# Side-chain swaps in an antibody against FliS

The target is the flagellar secretion chaperone FliS from Bacillales: MAINNPYRTYQKQAVTTAKPEELTFMLYQGMVKFIRLSKMSLQNKNIEEAHSYNLRVQDILSELMVTLKQGNTIADHLLPIYDYMKYRLIEANLHKKLDLLEEVEGYAVELSETWSAAMKVNKTNN

The starting antibody Fv, with heavy (HC) and light (LC) chains each numbered sequentially: VH: EVQLVESGGGLVQPGGSLRLSCAASGYTFTSYQIHWVRQAPGKGLEWIGGIFPANGRTIFSPKFKGRFTISADTSKNTAYLQMNSLRAEDTAVYYCARGEYLYNFDYWGQGTLVTVSS VL: DIQMTQSPSSLSASVGDRVTITCRASSSEFVFSLHWYQQKPGKAPKLLIYSISKLQSGVPSRFSGSRSGTDFTLTISSLQPEDFATYYCQQLSSNITFGQGTKVEIK

Folding the sequences together gives this model.
Amino acid sequence: MAINNPYRTYQKQAVTTAKPEELTFMLYQGMVKFIRLSKMSLQNKNIEEAHSYNLRVQDILSELMVTLKQGNTIADHLLPIYDYMKYRLIEANLHKKLDLLEEVEGYAVELSETWSAAMKVNKTNN
Amino acid sequence: EVQLVESGGGLVQPGGSLRLSCAASGYTFTSYQIHWVRQAPGKGLEWIGGIFPANGRTIFSPKFKGRFTISADTSKNTAYLQMNSLRAEDTAVYYCARGEYLYNFDYWGQGTLVTVSS
Amino acid sequence: DIQMTQSPSSLSASVGDRVTITCRASSSEFVFSLHWYQQKPGKAPKLLIYSISKLQSGVPSRFSGSRSGTDFTLTISSLQPEDFATYYCQQLSSNITFGQGTKVEIK
């Protein structure tokens, strides 16, 4: 039996019911969750589990890149950020670096908070 | 200590070219962006563009795309701004700045003056 | 090009005054984030506030940033003599652009 990928679960639910900007927010929330799980696994010296959660975050970043292309005018500036986060996560897996996971967690939290605030404000200009 | 030092400014004639350098030190060069911002005498700040040295990706203000190029040499911890077909309105102090992931610029050089004049 | 409208262009205030500077986005722009910089004459800009309201390390707590709708505000709660400077916002939206600047003069 294939292990359920929580990223795919988020994606499925978002596609059926959410506006594009809400889908992006849900993906950010998923990143924060899986980065934190990766950190916990690494702290407990469960390297395989830490790498698995890290790879899930990388998958979410790939989906964010696809989602942004669907009509957000900020894409030229967010795509490089996502690409850099993915680069740092790859380095974290290669070198088992907790501090790189903490760095990317910080980015994911700030992206999530900034997006949520911007989404709330900009909805009044339909 | 994080330091950015611009060089390569000077007097150039209209239609000419100039290459500016931004030497970075005191941090891991590939972990941050480098951006170029200019300021004409008595005027405000104008973003030109930037580079992610880790993968060489650049971004530009639409105003400068095509006339200016940005590059980096990670072996020298240095970024470059190549300016072509210079005009009098390109006269400015040119700053390089270190960028964090939301394009906030947390460290700046002291700037280098470019004067485009006959 | 679309730019932030920054106001006022200049102001004069006394030491101890509360100072408010505003950058306004076009209602048609999705502004993802905004940062504030201080620039003193002959010096490079200095980051004060990033991501709308987060205080940069080493910046006095009298500086704060906020957002209301399309208006982004820098506030200096009690103006000090060293706060004489020009202030710029920088938006992250469809483009990366600076406001026109606000010169703060101390009476």

All structures and binding effects here come from computation, not experiment.

## HC Ile59 to Tyr, LC Phe32 to Ser

HC Ile59 grazes FliS Asp76, His77 and Pro80, while LC Phe32 rests against FliS Leu78, Leu111, Thr114 and Trp115. What happens when one grows and the other shrinks?

Result: The pair is predicted to impair binding severely and is dropped. No reliable complex emerges. Serine may leave a hollow, or tyrosine may crowd its neighbors.

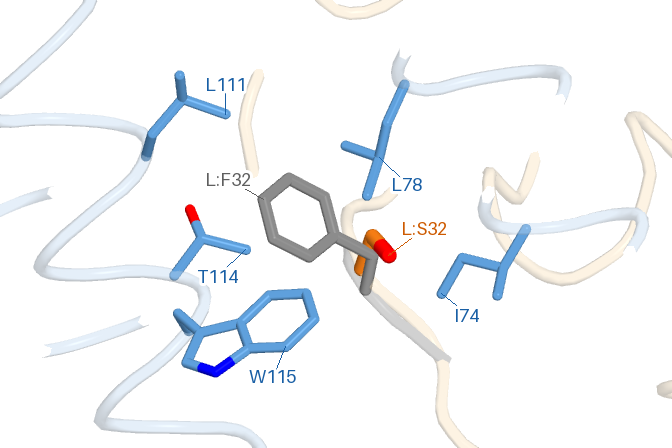
LC Phe32 to Ser, old side chain gray and new orange, with FliS Leu78, Leu111 and Trp115 in blue. Throughout, dashed lines are the polar contacts of just the one model drawn; a bond that most other predictions lack is treated as absent in the text.

## HC Tyr103 to Trp, LC Leu92 to His

HC Tyr103 hydrogen-bonds to the backbone of FliS His77 and contacts Ile81. LC Leu92 meets FliS Ile74 and His77. How do different rings fare here?

Result: This variant badly underperforms in silico, so the start remains the running best. Its placement is uncertain. Lost hydrogen bonding or crowding around FliS His77 could be responsible.

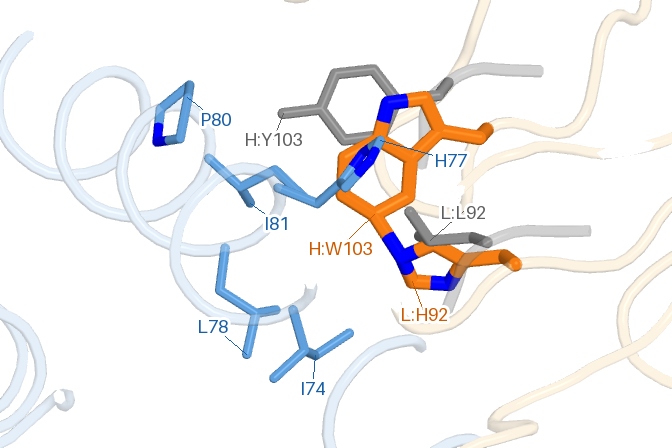
HC Tyr103 to Trp and LC Leu92 to His near FliS Ile74, His77 and Ile81.

## HC Tyr32 to Leu, LC Asn95 to Asp

HC Tyr32 only brushes FliS Tyr84, as LC Asn95 does FliS His77. Do such marginal positions matter?

Result: Together the swaps are predicted to improve binding greatly, giving a new running best. Neither new residue makes much contact, so the effect may be indirect. The HC Thr30 backbone now hydrogen-bonds to FliS Tyr84 and Arg88, and HC Gln33 to FliS Tyr107, while HC Ser31, Ala54 and Asn55 lose contacts.

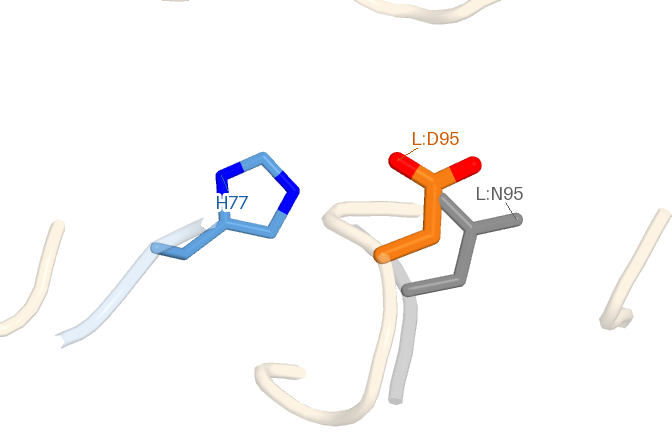
LC Asn95 to Asp beside FliS His77.

## HC Glu100 to Tyr

HC Glu100, in the third heavy-chain loop, has no consistent partner on FliS. What does an uncharged ring do there?

Result: The swap is predicted to be advantageous and is carried forward. The tyrosine just skims FliS Tyr107. HC Ser31, Ala54 and Asn55 regain their contacts as HC Thr30 loses its bonds. Removing a negative charge near the acidic FliS helix bearing Glu103 and Glu110 may help.

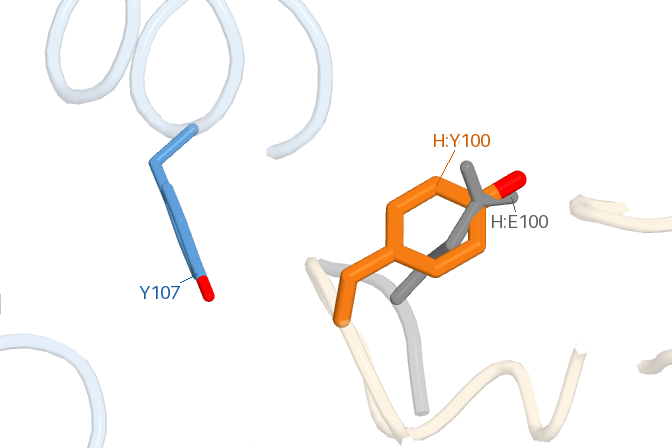
HC Glu100 to Tyr beside FliS Tyr107.

## HC Ser31 to Arg, HC Leu32 to Tyr, LC Phe32 to Leu

HC Ser31 bonds through its backbone to FliS Tyr84, which HC Leu32 grazes. LC Phe32 now lies against FliS Ile74, Thr114 and Trp115. What comes of changing all three?

Result: The variant outperforms the running best in silico and replaces it. HC Arg31 keeps the backbone bond and adds salt bridges to FliS Asp99 and Glu103, though it sits near the positive Arg88. HC Tyr32 stays peripheral, and LC Leu32 keeps the ring's partners. No single swap can be credited.

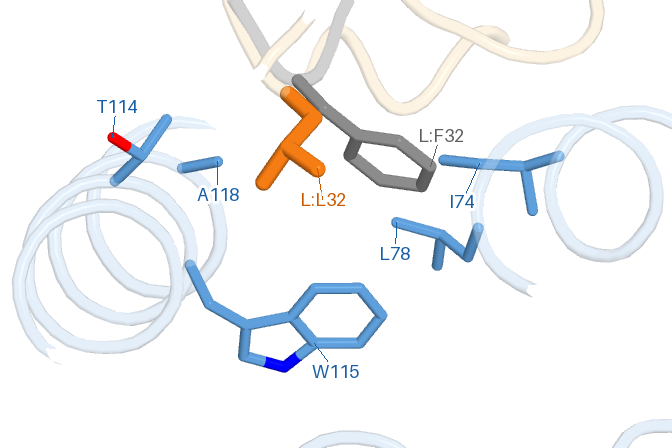
LC Phe32 to Leu among FliS Ile74, Thr114 and Trp115.

## LC Ser94 to Arg

LC Ser94 hydrogen-bonds to FliS Thr73 and, through its backbone, to His77. How does a long, charged side chain compare?

Result: Predicted binding is essentially unchanged, and serine stays. Arginine trades the bonds to FliS Thr73 for packing against Asn72 and Thr73. The backbone bond to FliS His77 survives, perhaps explaining the tolerance.

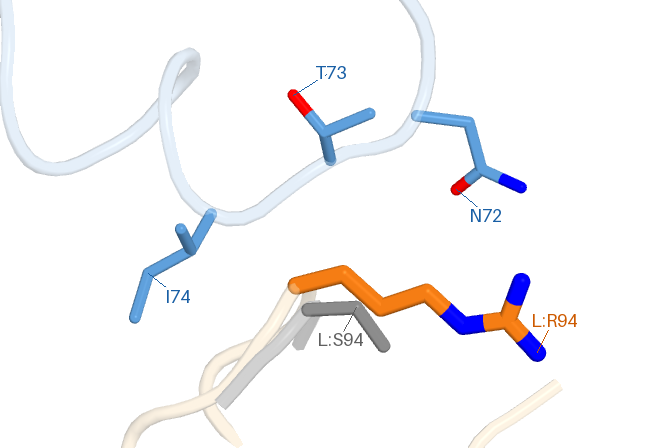
LC Ser94 to Arg near FliS Asn72 and Thr73.

## HC Thr30 to Trp, HC Tyr101 to Trp, LC Glu29 to Ser

HC Tyr101 lies along FliS Gly106, Tyr107 and Glu110. HC Thr30 skims FliS Tyr84 and Arg88, and LC Glu29 skims FliS Asn122. What does this bulkier combination do?

Result: It is predicted to be damaging and is discarded. HC Trp101 reaches FliS Ile81, Met85 and Leu111, HC Trp30 meets FliS Tyr87, and LC Ser29 stays marginal. However, HC Arg31 loses its bridge to FliS Asp99, and HC Gln33 its bond to FliS Tyr107. The large rings may unsettle neighboring loops.

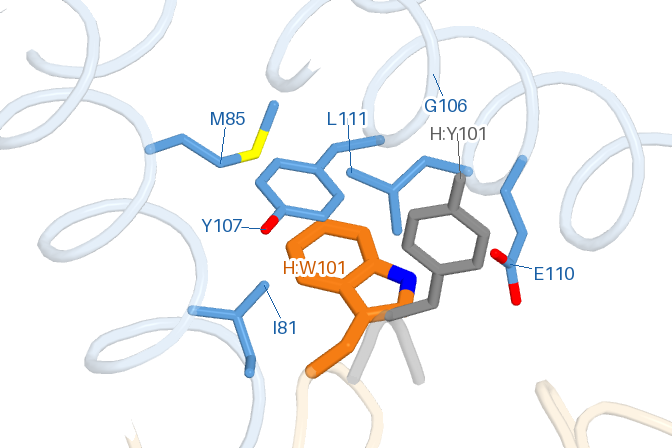
HC Tyr101 to Trp among FliS Ile81, Met85, Tyr107 and Leu111.

## HC Arg31 to Ser, HC Tyr101 to Arg, LC Glu29 to Asp

HC Arg31 pairs with FliS Asp99 and Glu103, HC Tyr101 lines FliS Tyr107 and Glu110, and LC Glu29 brushes FliS Asn122. Does moving the positive charge matter?

Result: The variant ties in silico and is not kept. HC Ser31 hydrogen-bonds to FliS Arg88, and LC Asp29 loses touch. HC Arg101 preserves the tyrosine's contacts and bridges to FliS Glu110, but LC Lys54 loses its own bridge there, so gains and losses may cancel.

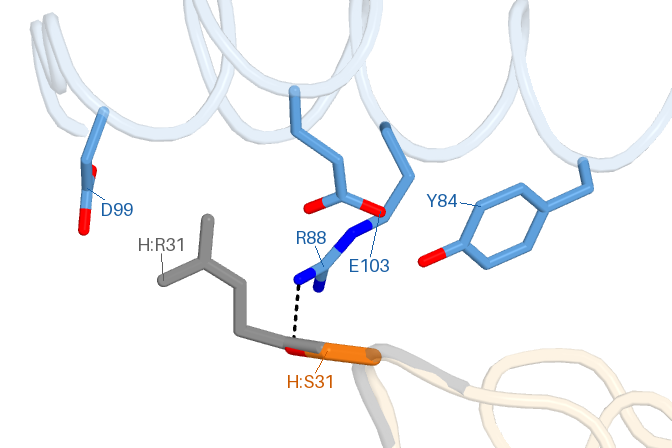
HC Arg31 to Ser near FliS Tyr84, Arg88, Asp99 and Glu103.

## LC Phe30 to Gln, LC Ser94 to His

LC Phe30 covers FliS Ile74, Trp115, Ala118 and Asn122, while LC Ser94 bonds to FliS Thr73 and His77. How do these polar replacements fare?

Result: They are predicted to be tolerated but are not adopted. LC Gln30 gives up nearly all the ring's contacts, and LC His94 retains the backbone bond to FliS His77. LC Leu32 picks up FliS Leu78, possibly compensating.

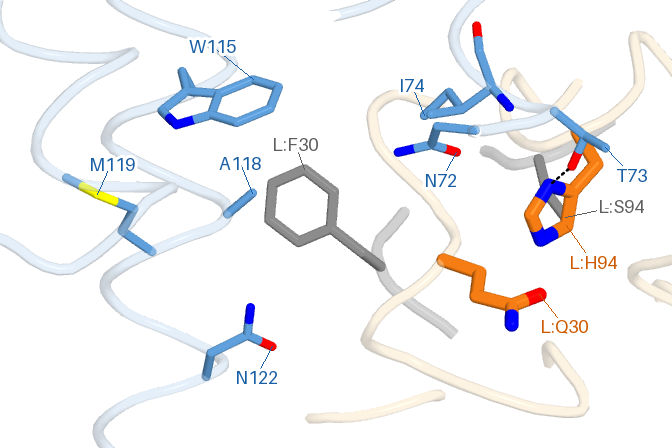
LC Phe30 to Gln and LC Ser94 to His near FliS Thr73, Ile74 and Trp115.

## HC Arg57 to Pro

HC Arg57 leans on FliS Leu79 and Pro80 and forms a salt bridge with Asp83. What does proline do in its place?

Result: Predicted binding holds level, and arginine remains. Proline makes only glancing contact with FliS Pro80 and Asp83, suggesting the bridge contributes little overall.

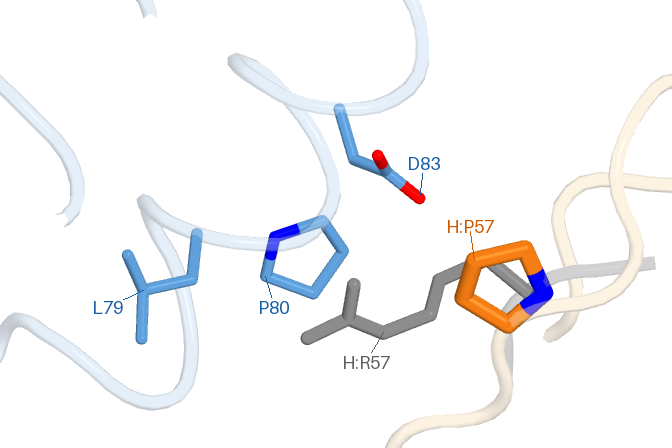
HC Arg57 to Pro beside FliS Leu79, Pro80 and Asp83.

## HC Arg31 to Ser, HC Leu102 to Ile, LC Ser33 to Ala

HC Arg31 bridges to FliS Asp99 and Glu103. HC Leu102 sits against FliS Glu110, Leu111 and Thr114, which LC Ser33 also grazes. What changes with this trio?

Result: Little changes in silico, and the running best stands. HC Ile102 and LC Ala33 keep their predecessors' contacts. HC Ser31 hydrogen-bonds to FliS Arg88 and Glu103 and retains the backbone bond to Tyr84, so the salt bridges again look replaceable.

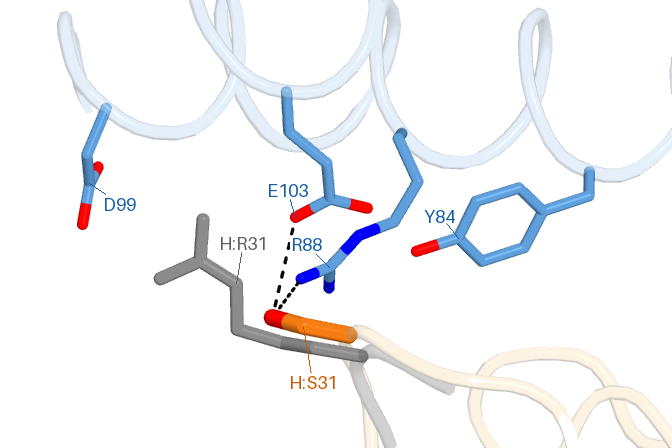
HC Arg31 to Ser among FliS Tyr84, Arg88, Asp99 and Glu103.

## LC Ser51 to Gly

LC Ser51 hydrogen-bonds to FliS Glu110. What follows from removing its side chain?

Result: The swap is predicted to be neutral and is left behind. Glycine loses the bond, which may matter little because other binder residues also engage FliS Glu110.

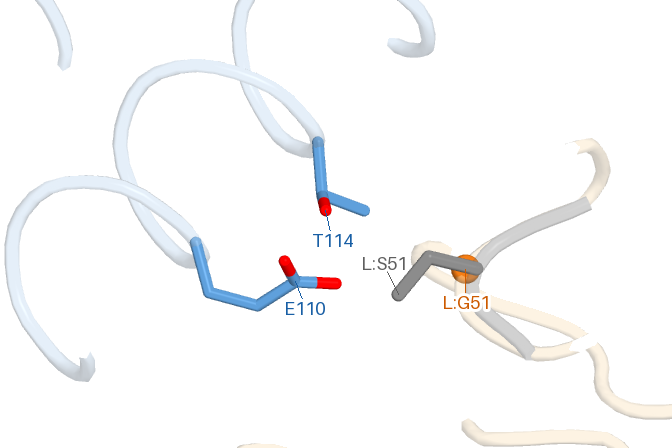
LC Ser51 to Gly near FliS Glu110 and Thr114.

## LC Phe30 to Tyr, LC Leu32 to Asn, LC Ile96 to Glu

LC Phe30 and Leu32 share FliS Ile74 and Trp115, and LC Ile96 rests on FliS His77. What is the effect of making all three more polar?

Result: Predicted binding hardly moves, so the running best is retained. LC Tyr30 keeps only FliS Ile74, LC Asn32 meets FliS Trp115 and Ala118, and LC Glu96 has no lasting contact. The backbone bond to FliS His77 passes from LC Ser94 to LC Leu92. These contacts do not explain why the lost packing costs so little.

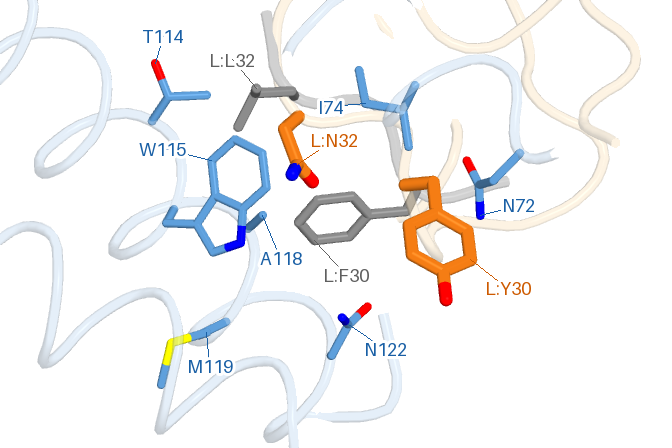
LC Phe30 to Tyr and LC Leu32 to Asn near FliS Ile74, Trp115 and Ala118.

## HC Phe52 to Tyr, LC Ser33 to Tyr

HC Phe52 nestles against FliS Pro80, Ile81 and Tyr84, while LC Ser33 skims FliS Thr114. How do tyrosines fare here?

Result: The pair is predicted to be highly damaging and is rejected. No trustworthy binding arrangement appears. The added hydroxyl at HC 52 or the bulk at LC 33 may not fit.

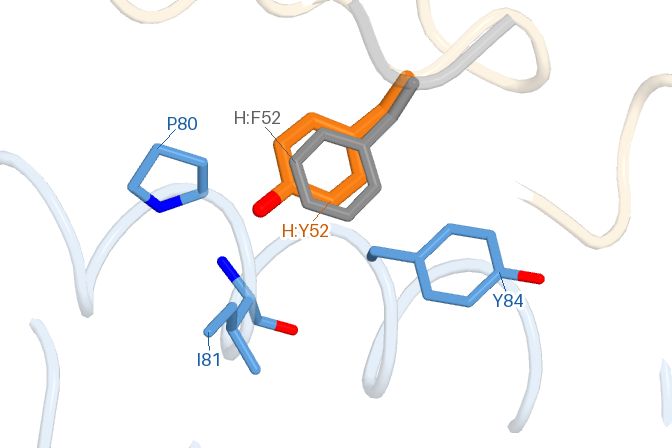
HC Phe52 to Tyr, overlaid on the earlier design's pose, beside FliS Pro80, Ile81 and Tyr84.

## The final design

The overall best carries HC Arg31, HC Tyr100, LC Leu32 and LC Asp95, with HC Tyr32 restored. It far outperforms the start in silico and has a confidently modelled interface.

Its sequence: VH: EVQLVESGGGLVQPGGSLRLSCAASGYTFTRYQIHWVRQAPGKGLEWIGGIFPANGRTIFSPKFKGRFTISADTSKNTAYLQMNSLRAEDTAVYYCARGYYLYNFDYWGQGTLVTVSS VL: DIQMTQSPSSLSASVGDRVTITCRASSSEFVLSLHWYQQKPGKAPKLLIYSISKLQSGVPSRFSGSRSGTDFTLTISSLQPEDFATYYCQQLSSDITFGQGTKVEIK

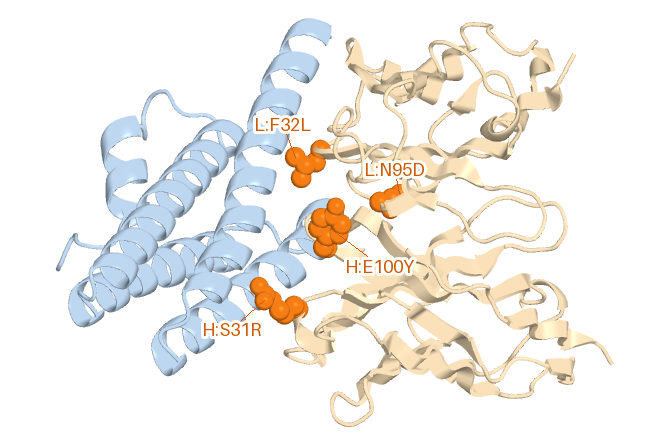
The final complex, with FliS pale blue, the binder pale orange and side chains that differ from the start as orange spheres.

## What FliS wants from a binder

The predictions favor keeping HC Tyr103 and LC Leu92 around FliS His77, and HC Phe52 against FliS Pro80, Ile81 and Tyr84. Variants altering them fare very poorly, though always with a second swap present.

Along the FliS helix from Tyr107 to Thr114, they favor tyrosine over glutamate at HC 100, and accept tyrosine or arginine at HC 101 and leucine or isoleucine at HC 102. LC Phe30 and Leu32 cover FliS Ile74 and Trp115, although some polar replacements are tolerated. LC Asp95 is worth retaining, even if its contribution is never isolated.

Backbone bonds to FliS Tyr84 and His77 persist across several side chains, while the salt bridges from HC 31 and 57 appear optional. The main thing to avoid is added bulk: combinations with tryptophan at HC 30, 101 or 103, or tyrosine at HC 52, HC 59 or LC 33, are all predicted to impair binding.